Designing a minibinder against a streptococcal CBS domain-containing protein

This site poses two chemical problems. Part of it is an extended loop whose backbone needs hydrogen-bond partners, and part is a hydrophobic helical surface with charged residues around it. The target is a CBS domain-containing protein from Streptococcus agalactiae. All structures here are models, and every effect on binding is predicted by scoring them, not measured.

Target sequence: MAVLSMIGIIDAKPKVGYFYLGQYHASIGTSHFEKMTVSEIMGIPLTVHQKDSVYDVIVHIFMEDAGCAFILDDDDFLCGVVSRKDLLKTSIGGGDLSKMPIGMVMTRMPHVTTVLENESLFAAADKLVSRKVDSLPVVRHDKQYPEKFKVIGKLSKTILASLFLEIRDY

Starting binder, 86 residues: SLSEEEIKERKKEYIKLGKEALKKGESAMFSLLYEDENGKKKLDLITFPSKKASAKVEKQMKGMTLLAQIAAEEKGLELTRVVFEN

A model of the two together, with the target as the first chain:
Amino acid sequence: MAVLSMIGIIDAKPKVGYFYLGQYHASIGTSHFEKMTVSEIMGIPLTVHQKDSVYDVIVHIFMEDAGCAFILDDDDFLCGVVSRKDLLKTSIGGGDLSKMPIGMVMTRMPHVTTVLENESLFAAADKLVSRKVDSLPVVRHDKQYPEKFKVIGKLSKTILASLFLEIRDY
Amino acid sequence: SLSEEEIKERKKEYIKLGKEALKKGESAMFSLLYEDENGKKKLDLITFPSKKASAKVEKQMKGMTLLAQIAAEEKGLELTRVVFEN
């Protein structure tokens, strides 16, 4: 198994750069993550319409291997989110899932935790952990309707984990 | 892949560097991803928090700790957090 390590001396002194890693790269690693924004690493979101059936959304989630779907209204603004776990609970509850619109079971705005494209990775990680969600819609305010959001990406625990573990030992 | 002895040597080196940073009033953080003798996938997070750390440095250490926790959870790694203080 390959060993991956991050060597970081977090220099608090304002006057002097600090190079005691033997390889001269450790302090750059922590600084790099601090400066990274959500837009630099976001993934492609799975989006569906609020009138789509629960059955069709389940199919999309499994076909795309997605952890969640972001739900759009008729104007393509974010109006909700549904996780794979939410859909499992719905399917146990009975009823005809092909006739049930996803809007009936989604977590509805404003109760959807979002992240802006220019937020830091640390801010996004904090939202994932503190709000106990596995994915965040990456959003942008609409220029004509600033209270509305367009979904431009996703940020997930899986994406952040992959990024953290790709740090190379120098 | 690294042997158990190479992993031990790598940890020794990081601990030495982190203790040197603490003596200078600076904080350090290191992580190692490896497979132990029992085949268990481990992520060790070794931290050296200086009492002189600024609020900015404290936020950086918190942020990196959150990322390590997320990585361990998502990849089924056993996270071990070790803290060295002066």
């Amino acid at each position: 198994m390959a060993v991956l390590s991050m060597i970081g001396i977090i220099d608090a002194k304002p006057k002097v750069g600090y190079f005691y890693l033997g390889q001269y790269h450790a302090s750059i690693g922590t600084s790099h993550f601090e400066k990274m924004t959500v837009s630099e690493i976001m993934g492609i979101p799975l989006t569906v319409h609020q009138k789509d059936s629960v059955y069709d959304v389940i199919v999309h989630i499994f076909m795309e291997d997605a952890g969640c779907a972001f739900i759009l209204d008729d104007d393509d603004f974010l109006c909700g989110v549904v996780s794979r776990k939410d859909l499992l609970k719905t399917s146990i509850g009975g009823g005809d899932l092909s006739k049930m619109p996803i809007g009936m079971v989604m977590t509805r705005m404003p109760h959807v935790t979002t992240v802006l494209e220019n937020e830091s990775l640390f801010a996004a990680a904090d939202k994932l952990v503190s709000r106990k969600v596995d994915s965040l819609p990456v959003v942008r305010h609409d220029k004509q309707y600033p209270e509305k959001f367009k979904v431009i990406g996703k940020l997930s625990k899986t994406i952040l984990a992959s990024l953290f573990l790709e740090i190379r030992d120098y | 892949s690294l042997s158990e002895e190479e992993i031990k040597e790598r940890k020794k080196e990081y601990i030495k560097l982190g203790k040197e940073a603490l003596k200078k009033g600076e904080s350090a953080m290191f992580s190692l991803l490896y497979e132990d003798e029992n085949g268990k996938k481990k992520l060790d997070l070794i931290t050296f928090p200086s009492k002189k750390a600024s609020a900015k440095v404290e936020k950086q250490m918190k942020g990196m700790t959150l990322l390590a926790q997320i990585a361990a959870e998502e990849k089924g790694l056993e996270l071990t957090r070790v803290v060295f203080e002066n």

Initially, the binder's first strand pairs with the target's N-terminal loop, while its second helix lies across target Phe33, Phe122 and Phe164. Each step modifies the best design so far. Substituted residues are always the binder's, and the residues they touch are the target's.

Step 1. E26P and V57H replace loop Glu26, which grazes Ile9 through Ala12, and second-helix Val57, which grazes Ile10. When they are introduced, the predicted complex is about as tight as before, so neither is kept. The pose shifts, with Pro26 making no steady contact and His57 only brushing Asp11. Both positions seem peripheral here.

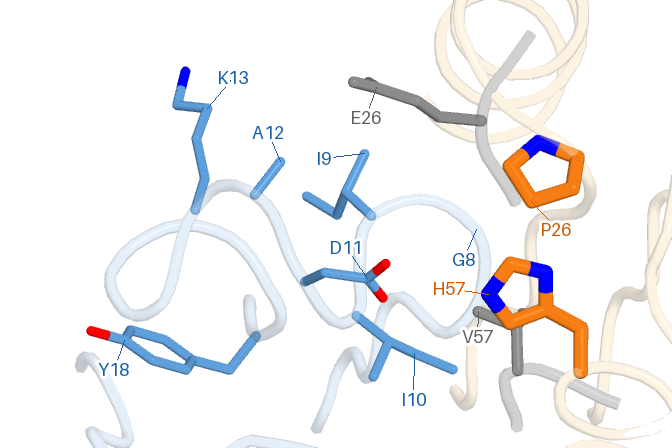
E26P and V57H near target Ile9 through Ala12, with old side chains gray, new ones orange and target residues blue. Throughout, dashed lines are the polar contacts of just the one model drawn; the text goes by what most predictions agree on, which may be fewer bonds.

Step 2. Q60K and G63F alter the second helix, where Gln60 hydrogen-bonds to Glu34 and Gly63 scarcely reaches Phe122. It would seem that they leave predicted affinity where it was, and both are dropped. Lys60 forms a salt bridge with Glu34, and Phe63 meets Phe33, Leu121 and Phe122. However, binder Met64 and Leu67 lose Phe122, so the ring may simply trade one contact for another.

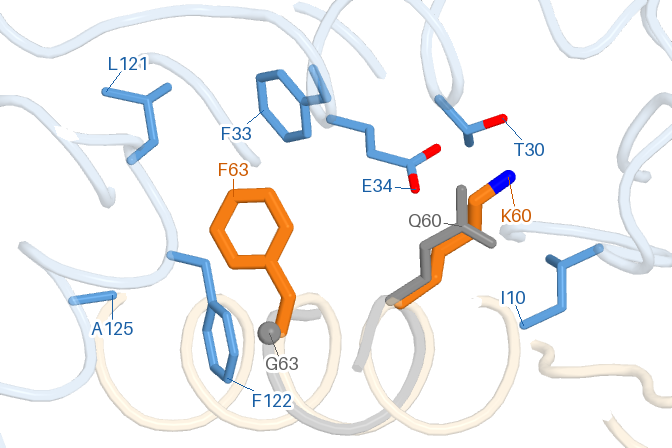
Q60K and G63F with target Phe33, Glu34, Leu121 and Phe122.

Step 3. L66V shortens a second-helix leucine resting on Ala125, Asp126 and Val129. Engineered into the best design so far, it roughly preserves predicted binding and is not retained. The pose shifts and Val66 keeps only Ala125, suggesting that the longer reach is dispensable.

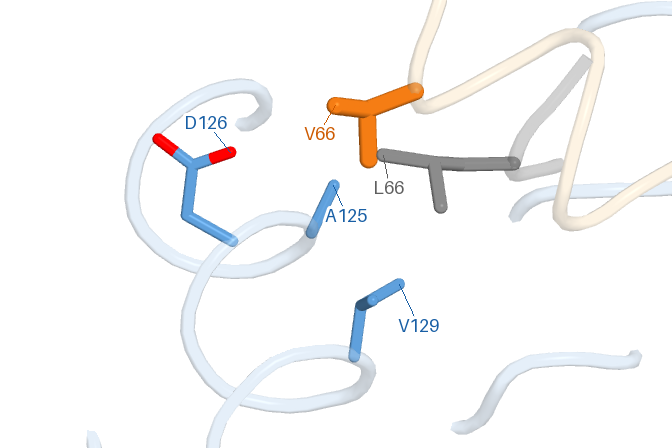
L66V beside target Ala125, Asp126 and Val129.

Step 4. K41V, I70L and A71P come together. Second-strand Lys41 grazes Met1. In the second helix, Ile70 sits against Ala125, Val129, Lys157 and Leu160, and Ala71 against Ala161, Phe164 and Leu165. Against the best design so far, the variant loses heavily on predicted affinity and is discarded. No reliable pose emerges. Proline, which breaks helical hydrogen bonding, is the natural suspect, but its effect is not isolated.

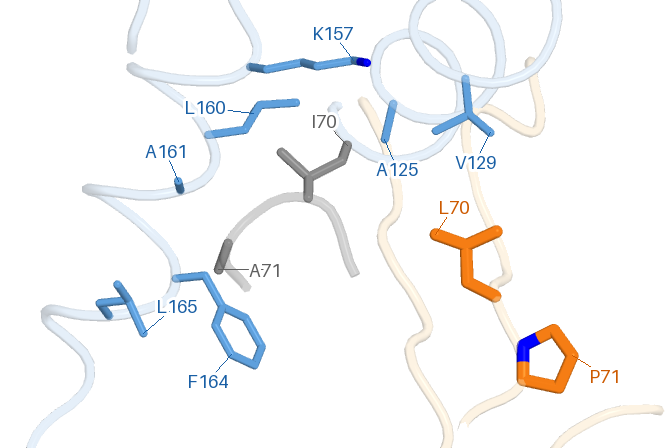
I70L and A71P laid onto the earlier design's pose, near target Val129, Leu160 and Phe164.

Step 5. L33M, G63W and A71I change first-strand Leu33, which packs and pairs backbones with Leu4, plus the small residues facing Phe122 and Phe164. The predicted interaction suffers, and the set is dropped. The binder docks differently: Trp63 covers Phe33, Leu121, Phe122 and Ala125, but Met33 loses the pairing and Ile71 has no steady contact. Added bulk may prevent the helix from seating as before.

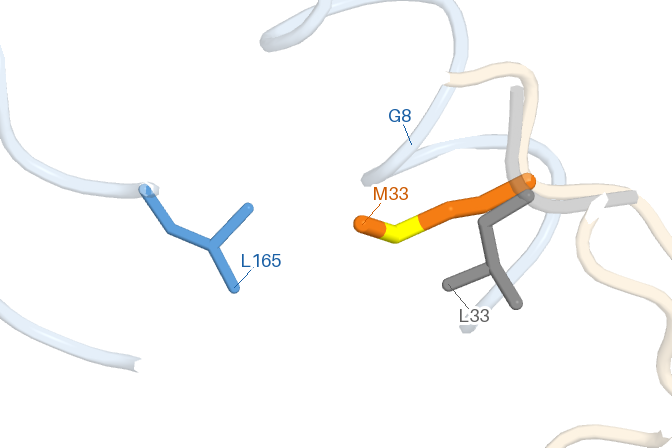
L33M near target Gly8 and Leu165, with the old binder laid onto the new pose.

Step 6. A21N, S27W and F30Y replace first-helix Ala21, which touches Ile9, loop Ser27, which pairs backbones with Ile10, and strand Phe30, which lies against Ile7 and Gly8. In the model, the variant looks like neither a better nor a worse binder, and it is set aside. It adopts a different pose in which all those contacts vanish and Tyr30 only skims Tyr24. The contacts do not explain the tie.

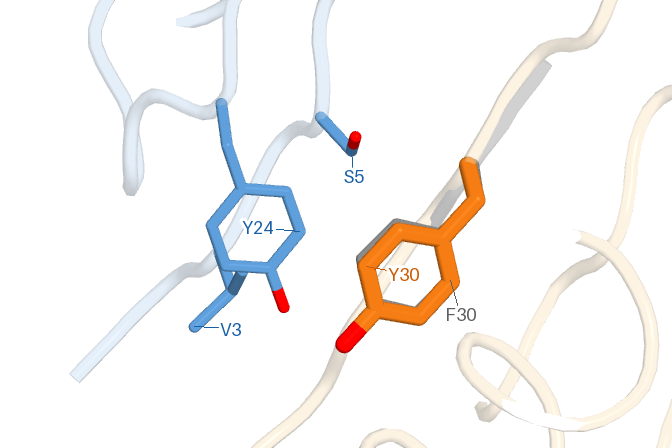
F30Y near target Val3, Ser5 and Tyr24, with the old binder laid onto the new pose.

Step 7. E26M, L32I and A71R affect the loop glutamate near Ile9, a strand leucine grazing Leu4, and the alanine against Phe164. When they are introduced, the predicted complex is far weaker, so none is kept. There is no trustworthy pose to inspect. Arginine plausibly fits badly in alanine's snug hydrophobic spot, though the other substitutions may contribute.

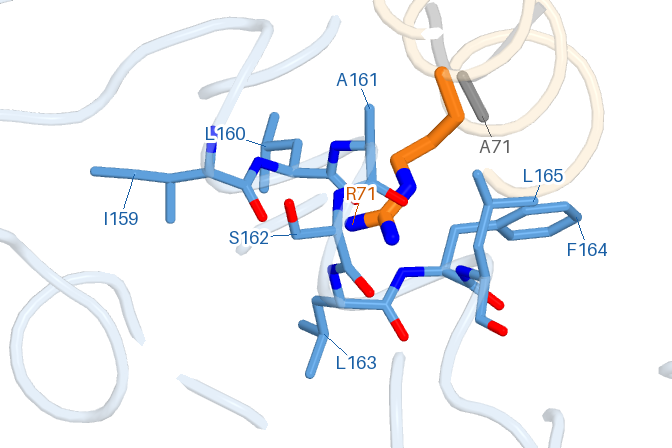
A71R laid onto the earlier design's pose, near target Ala161, Phe164 and Leu165.

Step 8. I7V, E35R and E74Y are combined. First-helix Ile7 has no steady contact, strand Glu35 touches Met1, and second-helix Glu74 lies against Lys157 and Ala161 while hydrogen-bonding to Thr158. It would seem that the set leaves predicted affinity much lower, and it is dropped. The modelled pose is uncertain. Losing the glutamate's polar contact could matter, but the cause is unresolved.

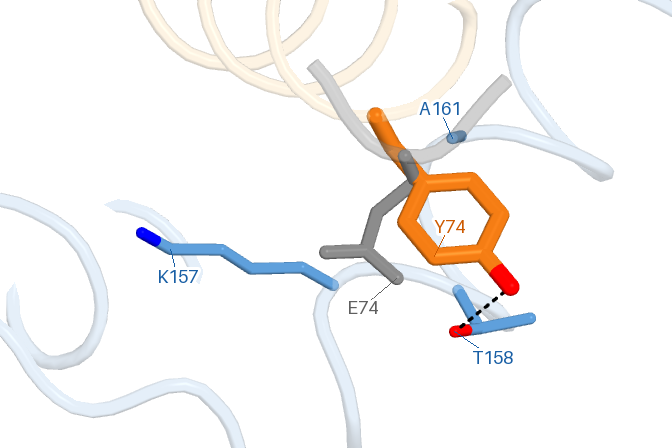
E74Y with target Lys157, Thr158 and Ala161.

Step 9. I70V removes one methylene from the isoleucine touching Ala125, Val129, Lys157 and Leu160. Engineered into the best design so far, it loosens predicted binding, so isoleucine stays. Val70 retains only Lys157, and binder Gln69 picks up Val129. This single substitution suggests that the hydrophobic patch needs isoleucine's full reach.

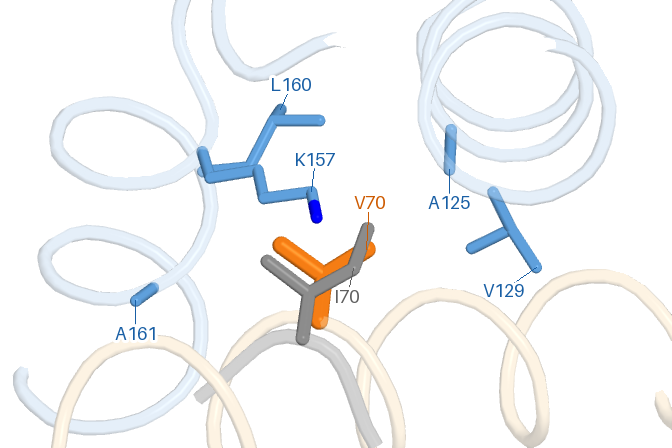
I70V among target Ala125, Val129, Lys157 and Leu160.

Step 10. K56R and G63N change second-helix residues that only graze Glu34 and Phe122, respectively. The variant wins on predicted affinity and becomes the best design so far. Arg56 forms a salt bridge with Glu34, Asn63 rests on Phe122, and binder Leu67 gains Leu121. Arginine's long, forked side chain suits a carboxylate, but this step alone cannot divide the credit.

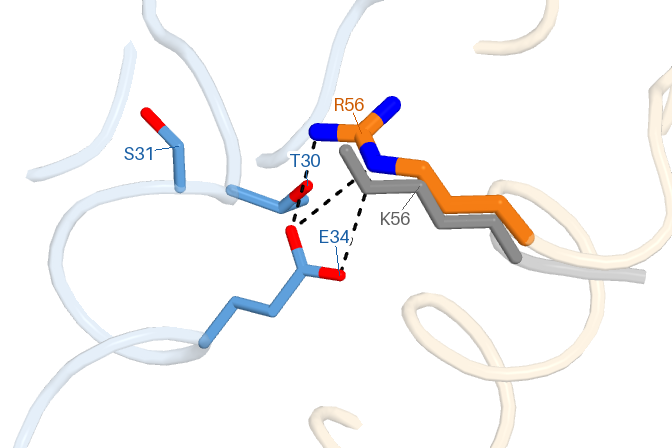
K56R near target Thr30, Ser31 and Glu34.

Step 11. N63G restores glycine where asparagine rests on Phe122. The predicted interaction benefits, and the reversion is carried forward. The pose shifts, Gly63 hardly touches Phe122, and binder Arg56 settles against Glu34. Asparagine's polar amide may be a poor neighbor for the ring. Since K56R is now the only difference from the start, it earns the credit for the net gain.

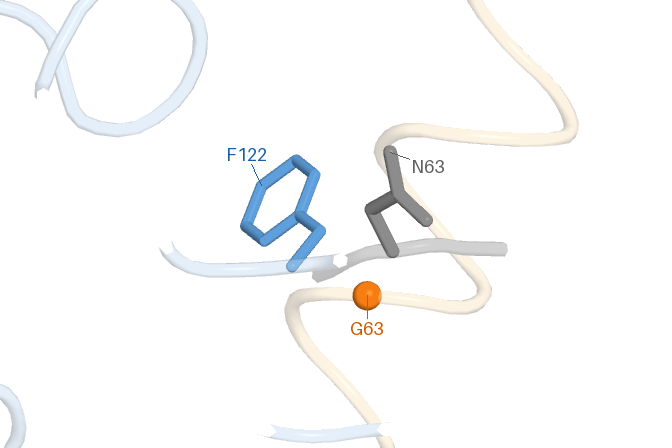
N63G beside target Phe122.

Step 12. L33F, Q60I and E74R come next. In the current pose, Leu33 grazes the N-terminal loop and Leu165, and Gln60 touches Glu34 and Phe122. Glu74 hydrogen-bonds to Thr158 but lies near the like-charged Asp134. The variant looks like a better binder in the model, and all three are kept. With a shift in pose, Phe33 of the binder packs against Leu165, and Ile60 adds Ile10 and Thr30. Arg74 forms a salt bridge with Asp134, despite the nearby positive Lys157. Hydrophobic packing and charge pairing could both contribute.

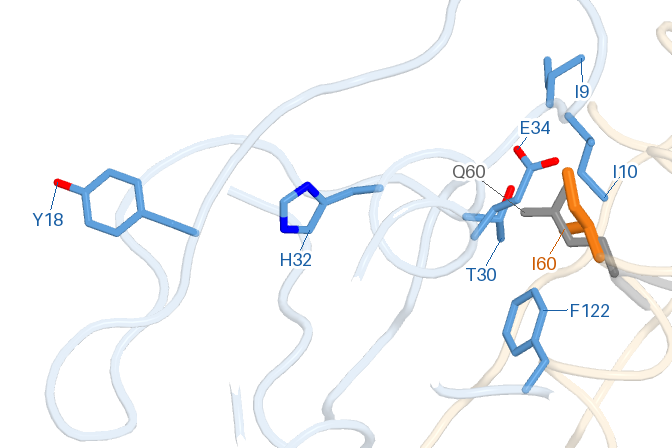
Q60I among target Ile10, Thr30, Glu34 and Phe122.

Step 13. I70V and E73S shorten the isoleucine on the Val129 patch and a second-helix glutamate that forms a salt bridge with Lys157. When both are introduced, the predicted complex is far weaker, and they are discarded. No dependable pose results. I70V is already unfavorable alone in step 9, and removing the salt bridge may compound the loss.

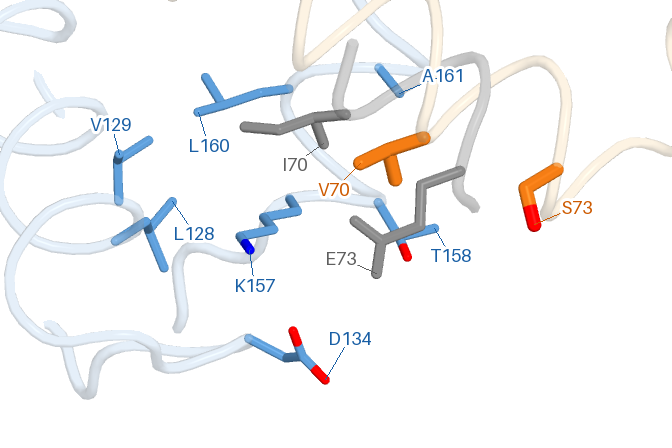
I70V and E73S near target Val129, Asp134, Lys157 and Leu160.

Step 14. E26A and R56E replace Glu26, now lying against Ile9, Asp11 and Ala12, and the arginine paired with Glu34. It would seem that they leave predicted affinity much lower, so neither is kept. The pose shifts, Ala26 has no steady contact, and Glu56 puts negative charge beside Glu34. Binder Ile60 also loses Ile10, Thr30 and Phe122. Repulsion is the likeliest explanation, although E26A may share the blame.

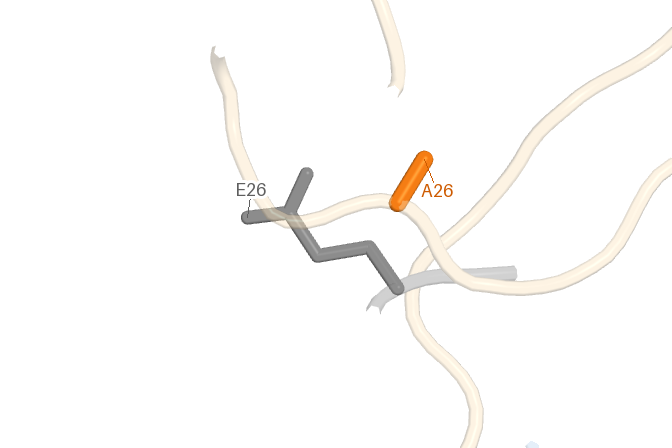
E26A, with the old binder laid onto the new pose and no target residue close enough to draw.

Step 15. L2M and S31V change N-terminal Leu2, currently without steady contact, and strand Ser31, which only skims Leu4 through Met6 and Phe164. Engineered into the best design so far, they tighten predicted binding and are kept. Met2 touches Leu4, while Val31 pairs backbones with Ser5 and packs against Ile7 and Phe164. Binder Phe33 also gains Phe164 and Ile167. Valine favors strands and suits this hydrophobic setting, but neither substitution is tested alone.

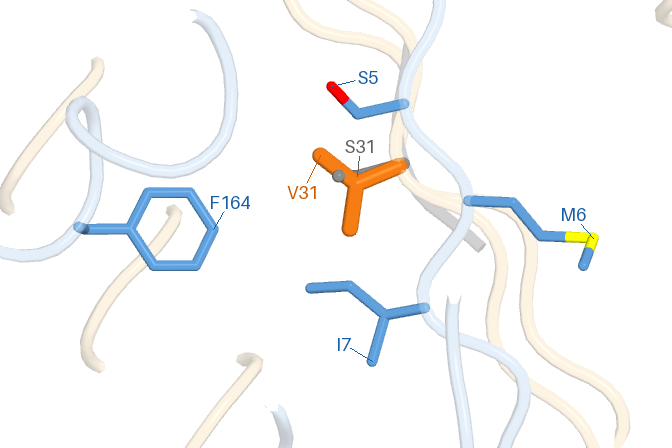
S31V with target Ser5, Met6, Ile7 and Phe164.

The best design overall is the one from step 15, carrying L2M, S31V, L33F, K56R, Q60I and E74R. It is predicted to bind far better than the start, with a confidently modelled interface.

Final sequence: SMSEEEIKERKKEYIKLGKEALKKGESAMFVLFYEDENGKKKLDLITFPSKKASARVEKIMKGMTLLAQIAAERKGLELTRVVFEN

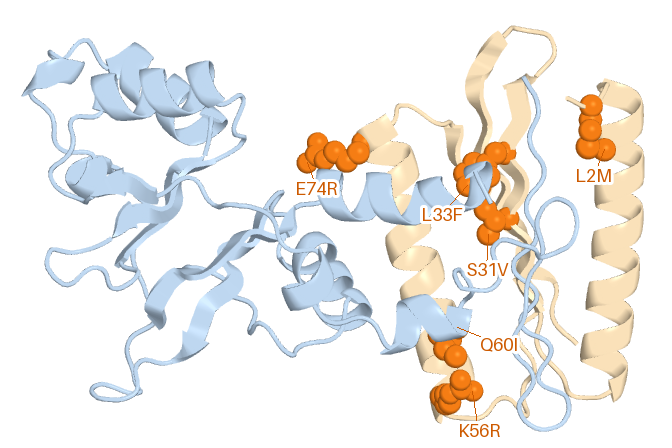
The final complex, with the target pale blue, the binder pale orange and side chains that differ from the start as orange spheres.

For this target, the predictions favor a binder that pairs its backbone with the N-terminal loop through positions 27, 29, 31 and 33, with hydrophobic side chains at 31 and 33 reaching target Phe164. On the binder's helix, Met64, Leu67 and Ile70 cover the hydrophobic surface, supported by Ile60, while position 66 tolerates valine. Around that core, the favored charge pairs are binder Arg56 with target Glu34, binder Glu73 with target Lys157, and binder Arg74 with target Asp134.

The predictions argue against shortening binder Ile70 or placing asparagine rather than glycine at 63. They also discourage an acid at 56 and proline or bulk at 71, although those warnings come only from combined substitutions.